Scientist: The target is the flagellar export protein FliJ from Paenibacillus.

Target sequence: MRFAYPLQKIVDLKANEKKQAESSLSQAISFLNEEERKRDELSQAKLSLQEQLTGENAEKLAVSEMMLIQQYIDHLDDQIRKTGMSIVQAERAVESRRQQLTERMVDEKVWVKAREKAHSAHKERVEKQSQNQLDDLALARRRNA

Starting minibinder sequence: MESEEEEEKEEKKPKLKKRFIMLLRMIIRARKKLSAASDDDDDDDDPDSSSEVRRLRRPLMELRREQFRVLRILQQL

Predicted starting complex, target first:
Amino acid sequence: MRFAYPLQKIVDLKANEKKQAESSLSQAISFLNEEERKRDELSQAKLSLQEQLTGENAEKLAVSEMMLIQQYIDHLDDQIRKTGMSIVQAERAVESRRQQLTERMVDEKVWVKAREKAHSAHKERVEKQSQNQLDDLALARRRNA
Amino acid sequence: MESEEEEEKEEKKPKLKKRFIMLLRMIIRARKKLSAASDDDDDDDDPDSSSEVRRLRRPLMELRREQFRVLRILQQL
């Protein structure tokens, strides 16, 4: 006999909700990683320009060049600050999505366990029915013998 | 008269460039100290850490003002 769980649609719904939470967490982590990469790139660009202004050849620069490089360093500092704020928000989003996933995992686990319990009860009924048929055949054999 | 002004400008320019570079090095060091103090603030009910950050920020801002003043003078030369 086949097992058909009457509440299978709810089990499937909870599995889908967990899968959506996993995707949401993955997207939040990807965004955080991209913001961290942006910050690292901005920081490397700033260090390179600071070396141009403090290195061996700095005194060879025209004043207009020194001004433009310093202005761009200040621009990068502003972008680094803005990206730092974005990273803080992205970290909070990752933590929030992680908590949501944990909740969906617990929800799914409840329904998966309920289905497993119902399946085990079904197997016990089928196995008892098969044993009763064997007992009936054994009794019939004794009557005919 | 104009020749004397041009000679003074040419004498000041290399000195002011060196001062700009020195100030930038000092600013880089000051920002590293401030960044280290700010990271320590992450755990913080510690008012001494907040006071440390303010104490480090003040000389950094003074160095930045001097840097901009030197650059303005250079632009006029």

All structures and binding outcomes here are computed predictions, not measurements.

What happens when the binder takes the changes F20G/I28R/F68L/L74A?

Colleague: A large predicted loss, with no reliable placement on the target. In the parent sequence, F20 rests against target L53, M66 and Q70, I28 against target Q50, and L74 against target V63, while F68 only grazes target D74. Glycine and alanine remove much of that hydrophobic surface, a plausible cause, though the changes cannot be separated.

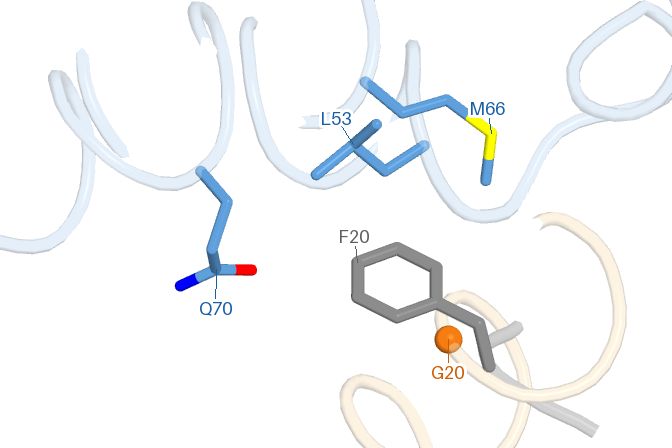
F20G overlaid on the parent pose near target L53, M66 and Q70, with the old side chain gray, the new one orange and target residues blue. Throughout, dashed lines are the polar contacts of just the one model drawn; the text goes by what most predictions agree on, which may be fewer bonds.

Scientist: How does K18E/R64M/L74A fare?

Colleague: It brings a large predicted loss and no dependable pose. Binder K18 lies against target E59, so glutamate could set up repulsion. Methionine cannot keep the salt bridge from R64 to target D74, and alanine shortens the reach toward target V63.

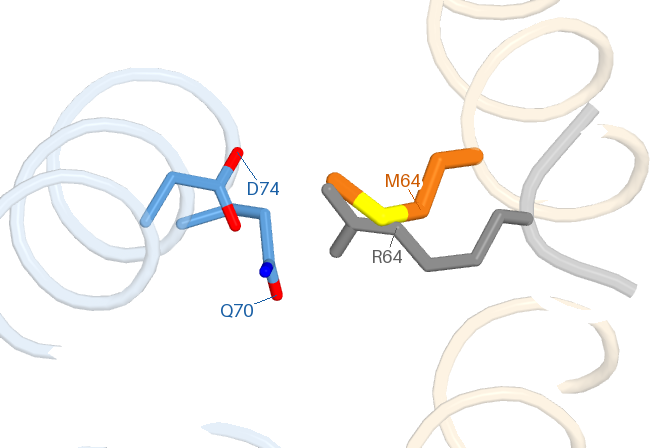
R64M with target Q70 and D74.

Scientist: And F20L/R64M/Q75P?

Colleague: The predicted loss is large, and the binder finds no convincing position. Leucine lacks the flat ring that F20 lays on the target, and methionine forfeits the salt bridge. Q75, in the binder's second helix, touches target M67, and proline could distort the helix there.

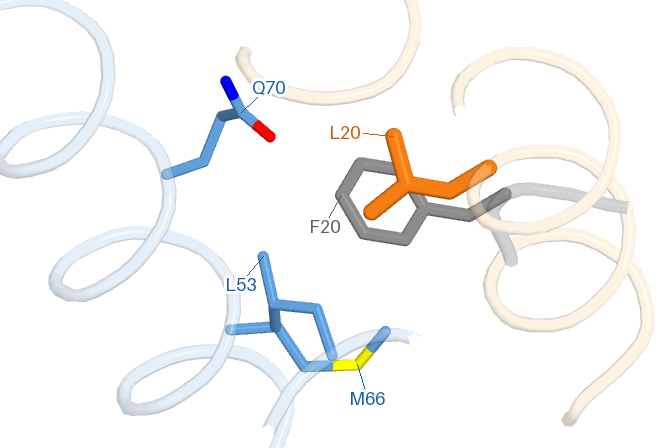
F20L overlaid on the parent pose near target L53, M66 and Q70.

Scientist: What about K18H/F20L/L24I?

Colleague: This variant shows a large predicted loss, without a trustworthy pose. All these changes sit in the binder's first helix, where K18 meets target E59, and F20 and L24 share target L53. The replacements at 20 and 24 are still hydrophobic, so shape may matter too, although histidine also gives up most of lysine's charge.

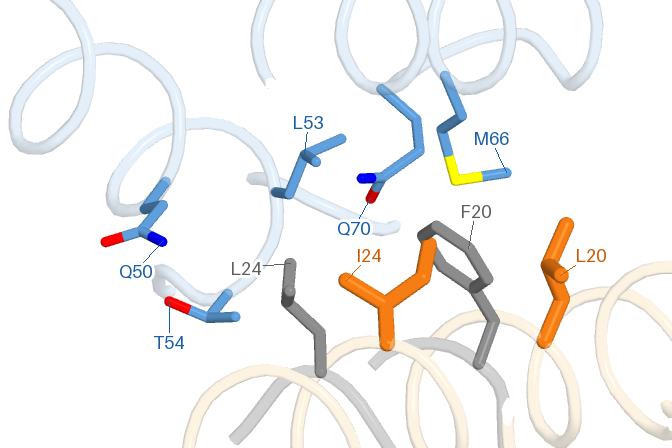
L24I and F20L with target Q50, L53, T54, M66 and Q70.

Scientist: What does K18R/I21Y/I28H/R64N do?

Colleague: It gives a large predicted loss, and the binder docks differently. The parent's contacts from these positions to target E59, A58, Q50 and D74 disappear. Instead, Y21 leans on target M105 and N64 hydrogen-bonds to target R98, while R18 and H28 have no steady partner. Tyrosine may be too bulky for the spot beside target A58.

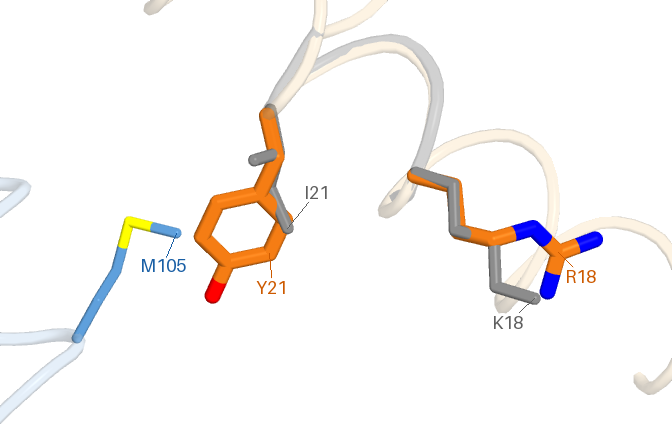
I21Y and K18R near target M105, with the parent binder overlaid on the variant's pose.

Scientist: How about I21M/L24Y/Q67R/F68Y?

Colleague: The result is a large predicted loss. Binder M21 adds target E59 to its contact with A58, and Y24 adds target Q50 to L53 and T54. But R67 only brushes target Q70, where glutamine made a hydrogen bond, and Y68 has no lasting contact. Binder F20 also loses target Q70, and R64 its salt bridge. The larger side chains may gain local contacts at the expense of the overall fit.

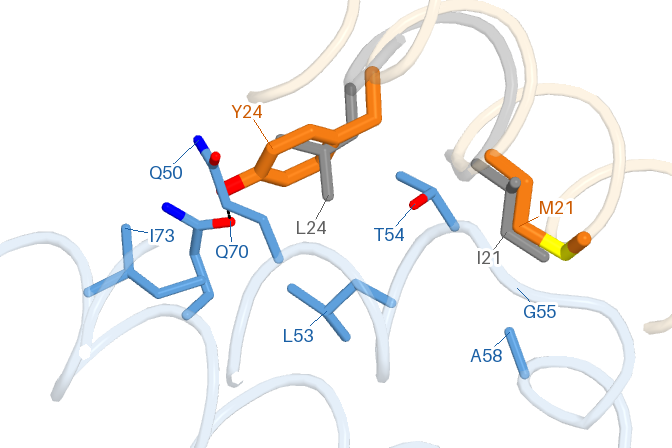
L24Y and I21M with target Q50, L53, T54, G55, A58, Q70 and I73.

Scientist: What comes of F20S/I28R/R64K/L71V?

Colleague: A large loss is predicted, and no pose is credible. Serine removes the ring at 20, arginine puts a charge where I28 meets target Q50, and valine shortens the side chain resting on target M67. Lysine keeps the charge at 64, so lost packing seems the likelier explanation.

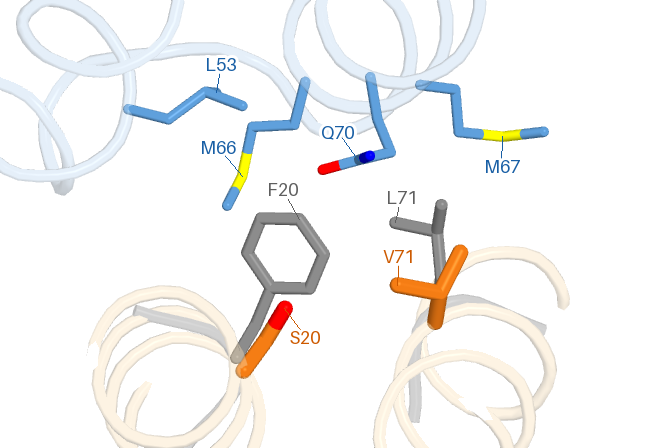
L71V and F20S overlaid on the parent pose near target L53, M66, M67 and Q70.

Scientist: And K17Q/K18I/L24H?

Colleague: That is a large predicted loss, with the placement uncertain. Binder K17 hydrogen-bonds to the backbone of target L61, in a loop, and lies along target M66. Glutamine is shorter and may not manage both. Isoleucine removes the positive charge beside target E59, and histidine brings a polar ring to L24's site on target L53 and T54.

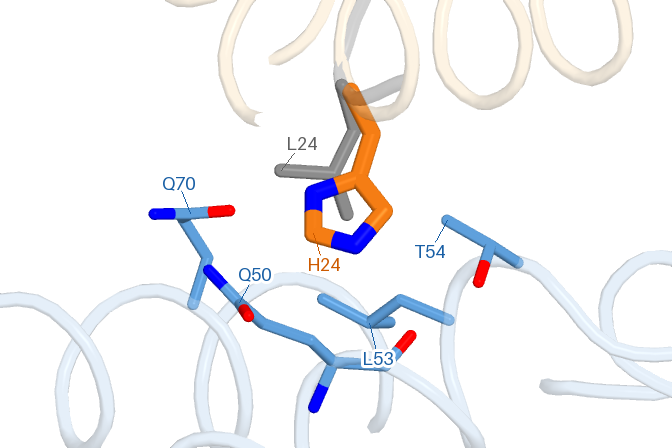
L24H overlaid on the parent pose near target Q50, L53, T54 and Q70.

Scientist: What happens with R25K/R31E/D42K?

Colleague: A predicted gain, so this variant becomes the parent sequence. Binder R31 sat near target K46, positive against positive. E31 forms a salt bridge with it and a hydrogen bond to target Q50, despite being close to acidic target D77. K25 still touches target T54 but loses arginine's hydrogen bond to its backbone, and K42 has no steady partner. Binder R64 now pairs with target D77 instead of D74, close to target K46. The charge reversal at 31 is the most appealing explanation, but it is not isolated.

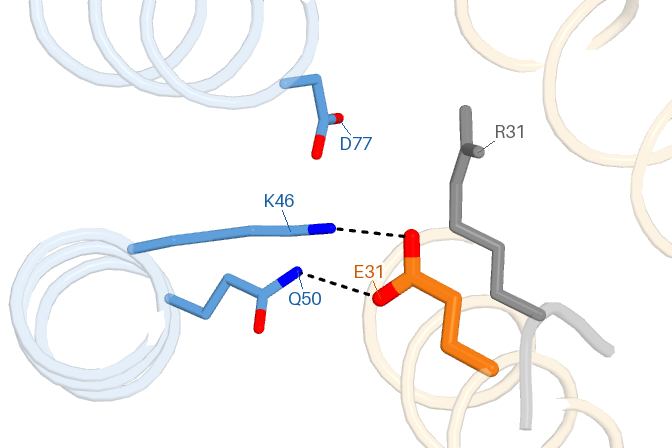
R31E with target K46, Q50 and D77.

Scientist: How does F20K/E31Y/L71M/L74H compare with that parent?

Colleague: It suffers a large predicted loss and has no reliable pose. Tyrosine cannot keep the salt bridge to target K46. Lysine at 20 and histidine at 74 put charged or polar groups against target L53, M66 and V63, which probably suits them poorly. M71 is a milder replacement for the leucine on target M67 and Q70.

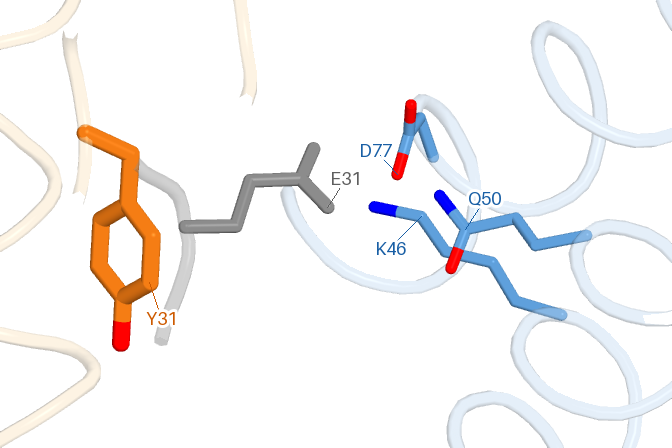
E31Y overlaid on the parent pose near target K46, Q50 and D77.

Scientist: What about I21V/L24D/E31W/R64A?

Colleague: Here the predicted loss is large, with no settled binding position. The binder gives up the charges that pair with target K46 and D77. Valine offers less surface to target T54, A58 and E59, and aspartate places a charge against target L53, where burying it would be costly.

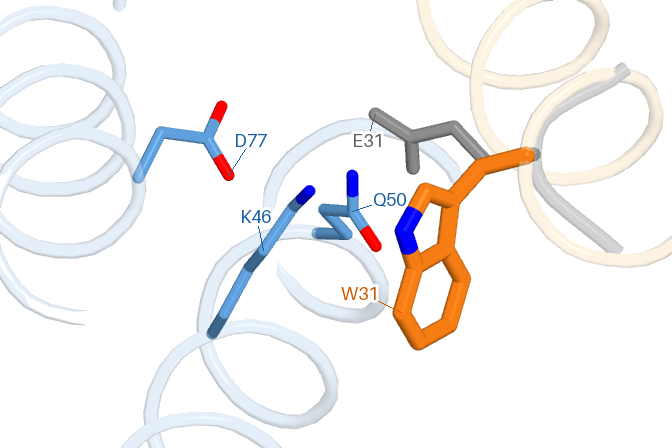
E31W overlaid on the parent pose near target K46, Q50 and D77.

Scientist: And F20Y/I28L/E31L/L71I?

Colleague: The prediction is a large loss, and the pose is unresolved. Leucine at 31 cannot pair with target K46. The other changes are subtler, adding a hydroxyl at 20 and moving the branch points of side chains that touch target Q50, M67 and Q70. The contacts do not show which matters most.

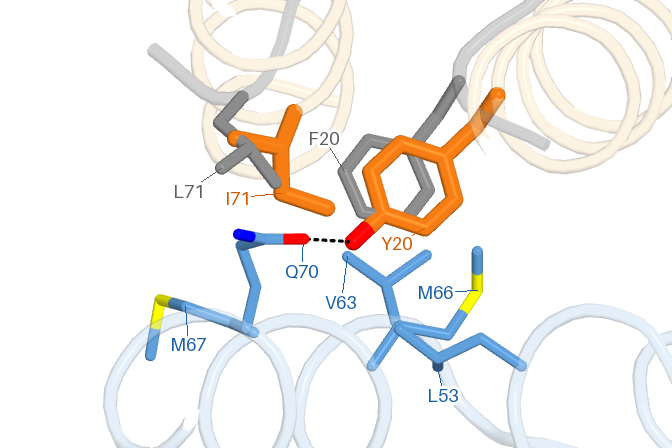
F20Y and L71I with target L53, V63, M66, M67 and Q70.

Scientist: What does D44K/R64K/Q67L/F68H do?

Colleague: It yields a predicted gain and is carried forward as the parent sequence. Binder H68 hydrogen-bonds to target D74, where phenylalanine had no steady contact. L67 trades a hydrogen bond to target Q70 for packing against it. K64 keeps the salt bridge to target D77, still near target K46, and K44 makes no lasting contact. A polar partner for the target's aspartate and added hydrophobic packing may both help, though no change can claim the credit alone.

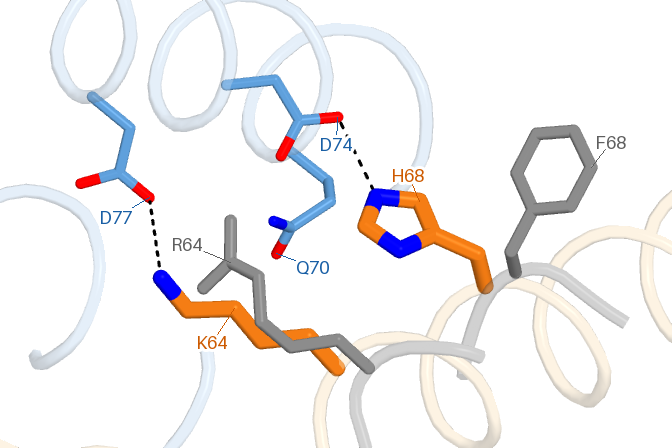
R64K and F68H with target Q70, D74 and D77.

Scientist: How does E4G/F20Y/D48E fare?

Colleague: Predicted binding is essentially unchanged, so the parent sequence stays. Binder Y20 keeps the ring against target L53 and M66 and adds a hydrogen bond to target Q70, with no net benefit. Positions 4 and 48 have no steady target contact before or after. Tyrosine seems tolerated, which suggests that the earlier F20Y variant suffered from its other changes, although its parent differed.

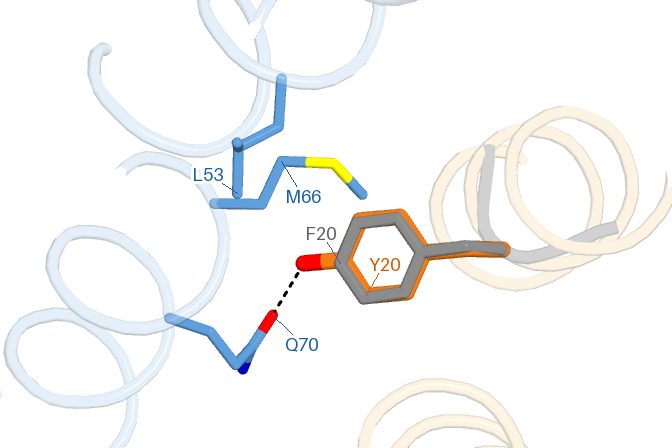
F20Y with target L53, M66 and Q70.

Scientist: What about K17Y/F20L/L24I/K64H?

Colleague: A large predicted loss comes with a different pose. Binder K17 had hydrogen-bonded to the backbone of target E59 and L61, whereas Y17 bonds to target Q52 and touches K60 and L61. L20 moves to target L49, and I24 to target L68 and Y72. H64 only skims target Y72, with the salt bridge gone. The replacements probably no longer hold the original alignment.

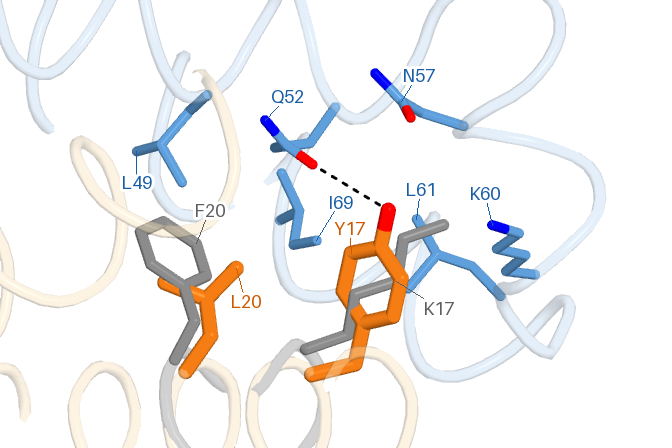
K17Y and F20L near target L49, Q52, N57, K60, L61 and I69, with the parent binder overlaid on the variant's pose.

Scientist: And K17S/K18E/K42R/L74I?

Colleague: No dependable pose emerges, and the predicted loss is large. Serine is probably too short to reach the target backbone as K17 does, and glutamate at 18 would face target E59. Isoleucine reshapes the contact with target V63, while R42 keeps a positive charge where the parent's lysine sits near target R39.

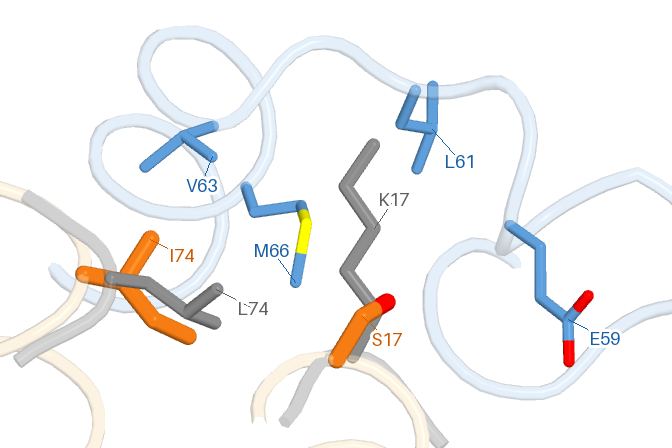
K17S and L74I overlaid on the parent pose near target E59, L61, V63 and M66.

Scientist: What happens with L24I/K25I/L71V?

Colleague: This variant takes a large predicted loss and lacks a convincing pose. In the parent, L24 touches target Q50, L53 and T54, K25 touches target T54, and L71 touches target M66, M67 and Q70. Every replacement branches next to the backbone, which suits helices less well and may spoil that packing.

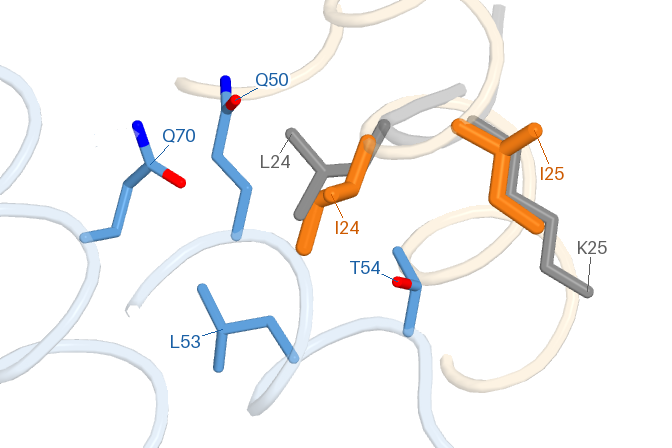
L24I and K25I overlaid on the parent pose near target Q50, L53, T54 and Q70.

Scientist: How about K17Y/F20M/I28T/Q75L?

Colleague: A large predicted loss, with no reliable placement. The binder gives up the lysine that bonds to the target backbone and the ring on target L53 and M66. Threonine offers target Q50 less hydrophobic surface. Leucine seems a reasonable neighbor for target M67, but its own effect cannot be told apart.

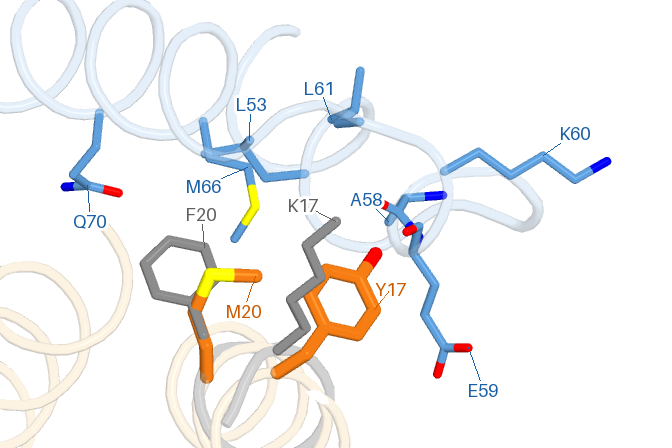
K17Y and F20M overlaid on the parent pose near target L53, A58, E59, K60, L61, M66 and Q70.

Scientist: Which design is best overall?

Colleague: The one carrying R25K/R31E/D42K/D44K/R64K/Q67L/F68H, a predicted gain over the start with a confidently modelled interface.

Final sequence: MESEEEEEKEEKKPKLKKRFIMLLKMIIRAEKKLSAASDDDKDKDDPDSSSEVRRLRRPLMELKRELHRVLRILQQL

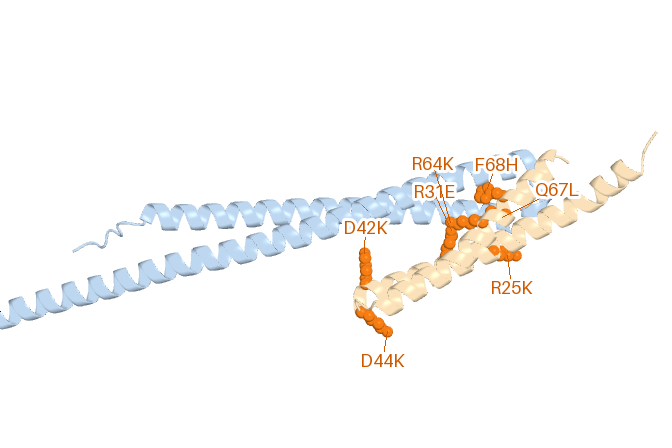
The whole final complex, with the target pale blue, the binder pale orange and side chains that differ from the start as orange spheres.

Scientist: What does this target want from a binder?

Colleague: The predictions favor hydrophobic packing from both binder helices. That means an aromatic ring at 20, phenylalanine or tyrosine, against target L53 and M66. Around it, I21, L24 and I28 cover target A58, T54, L53 and Q50, while L67, L71 and L74 cover target Q70, M67, M66 and V63.

At the edges, they favor binder K17 for the backbone of target E59 and L61, K18 beside target E59, glutamate at 31 for target K46, a positive charge at 64 for target D77, and histidine at 68 for target D74.

They disfavor shrinking the hydrophobic side chains, making them polar, swapping the leucines for isoleucine or valine, or dropping the charge pairs. Because the changes always come in groups, each preference is an inference from combinations.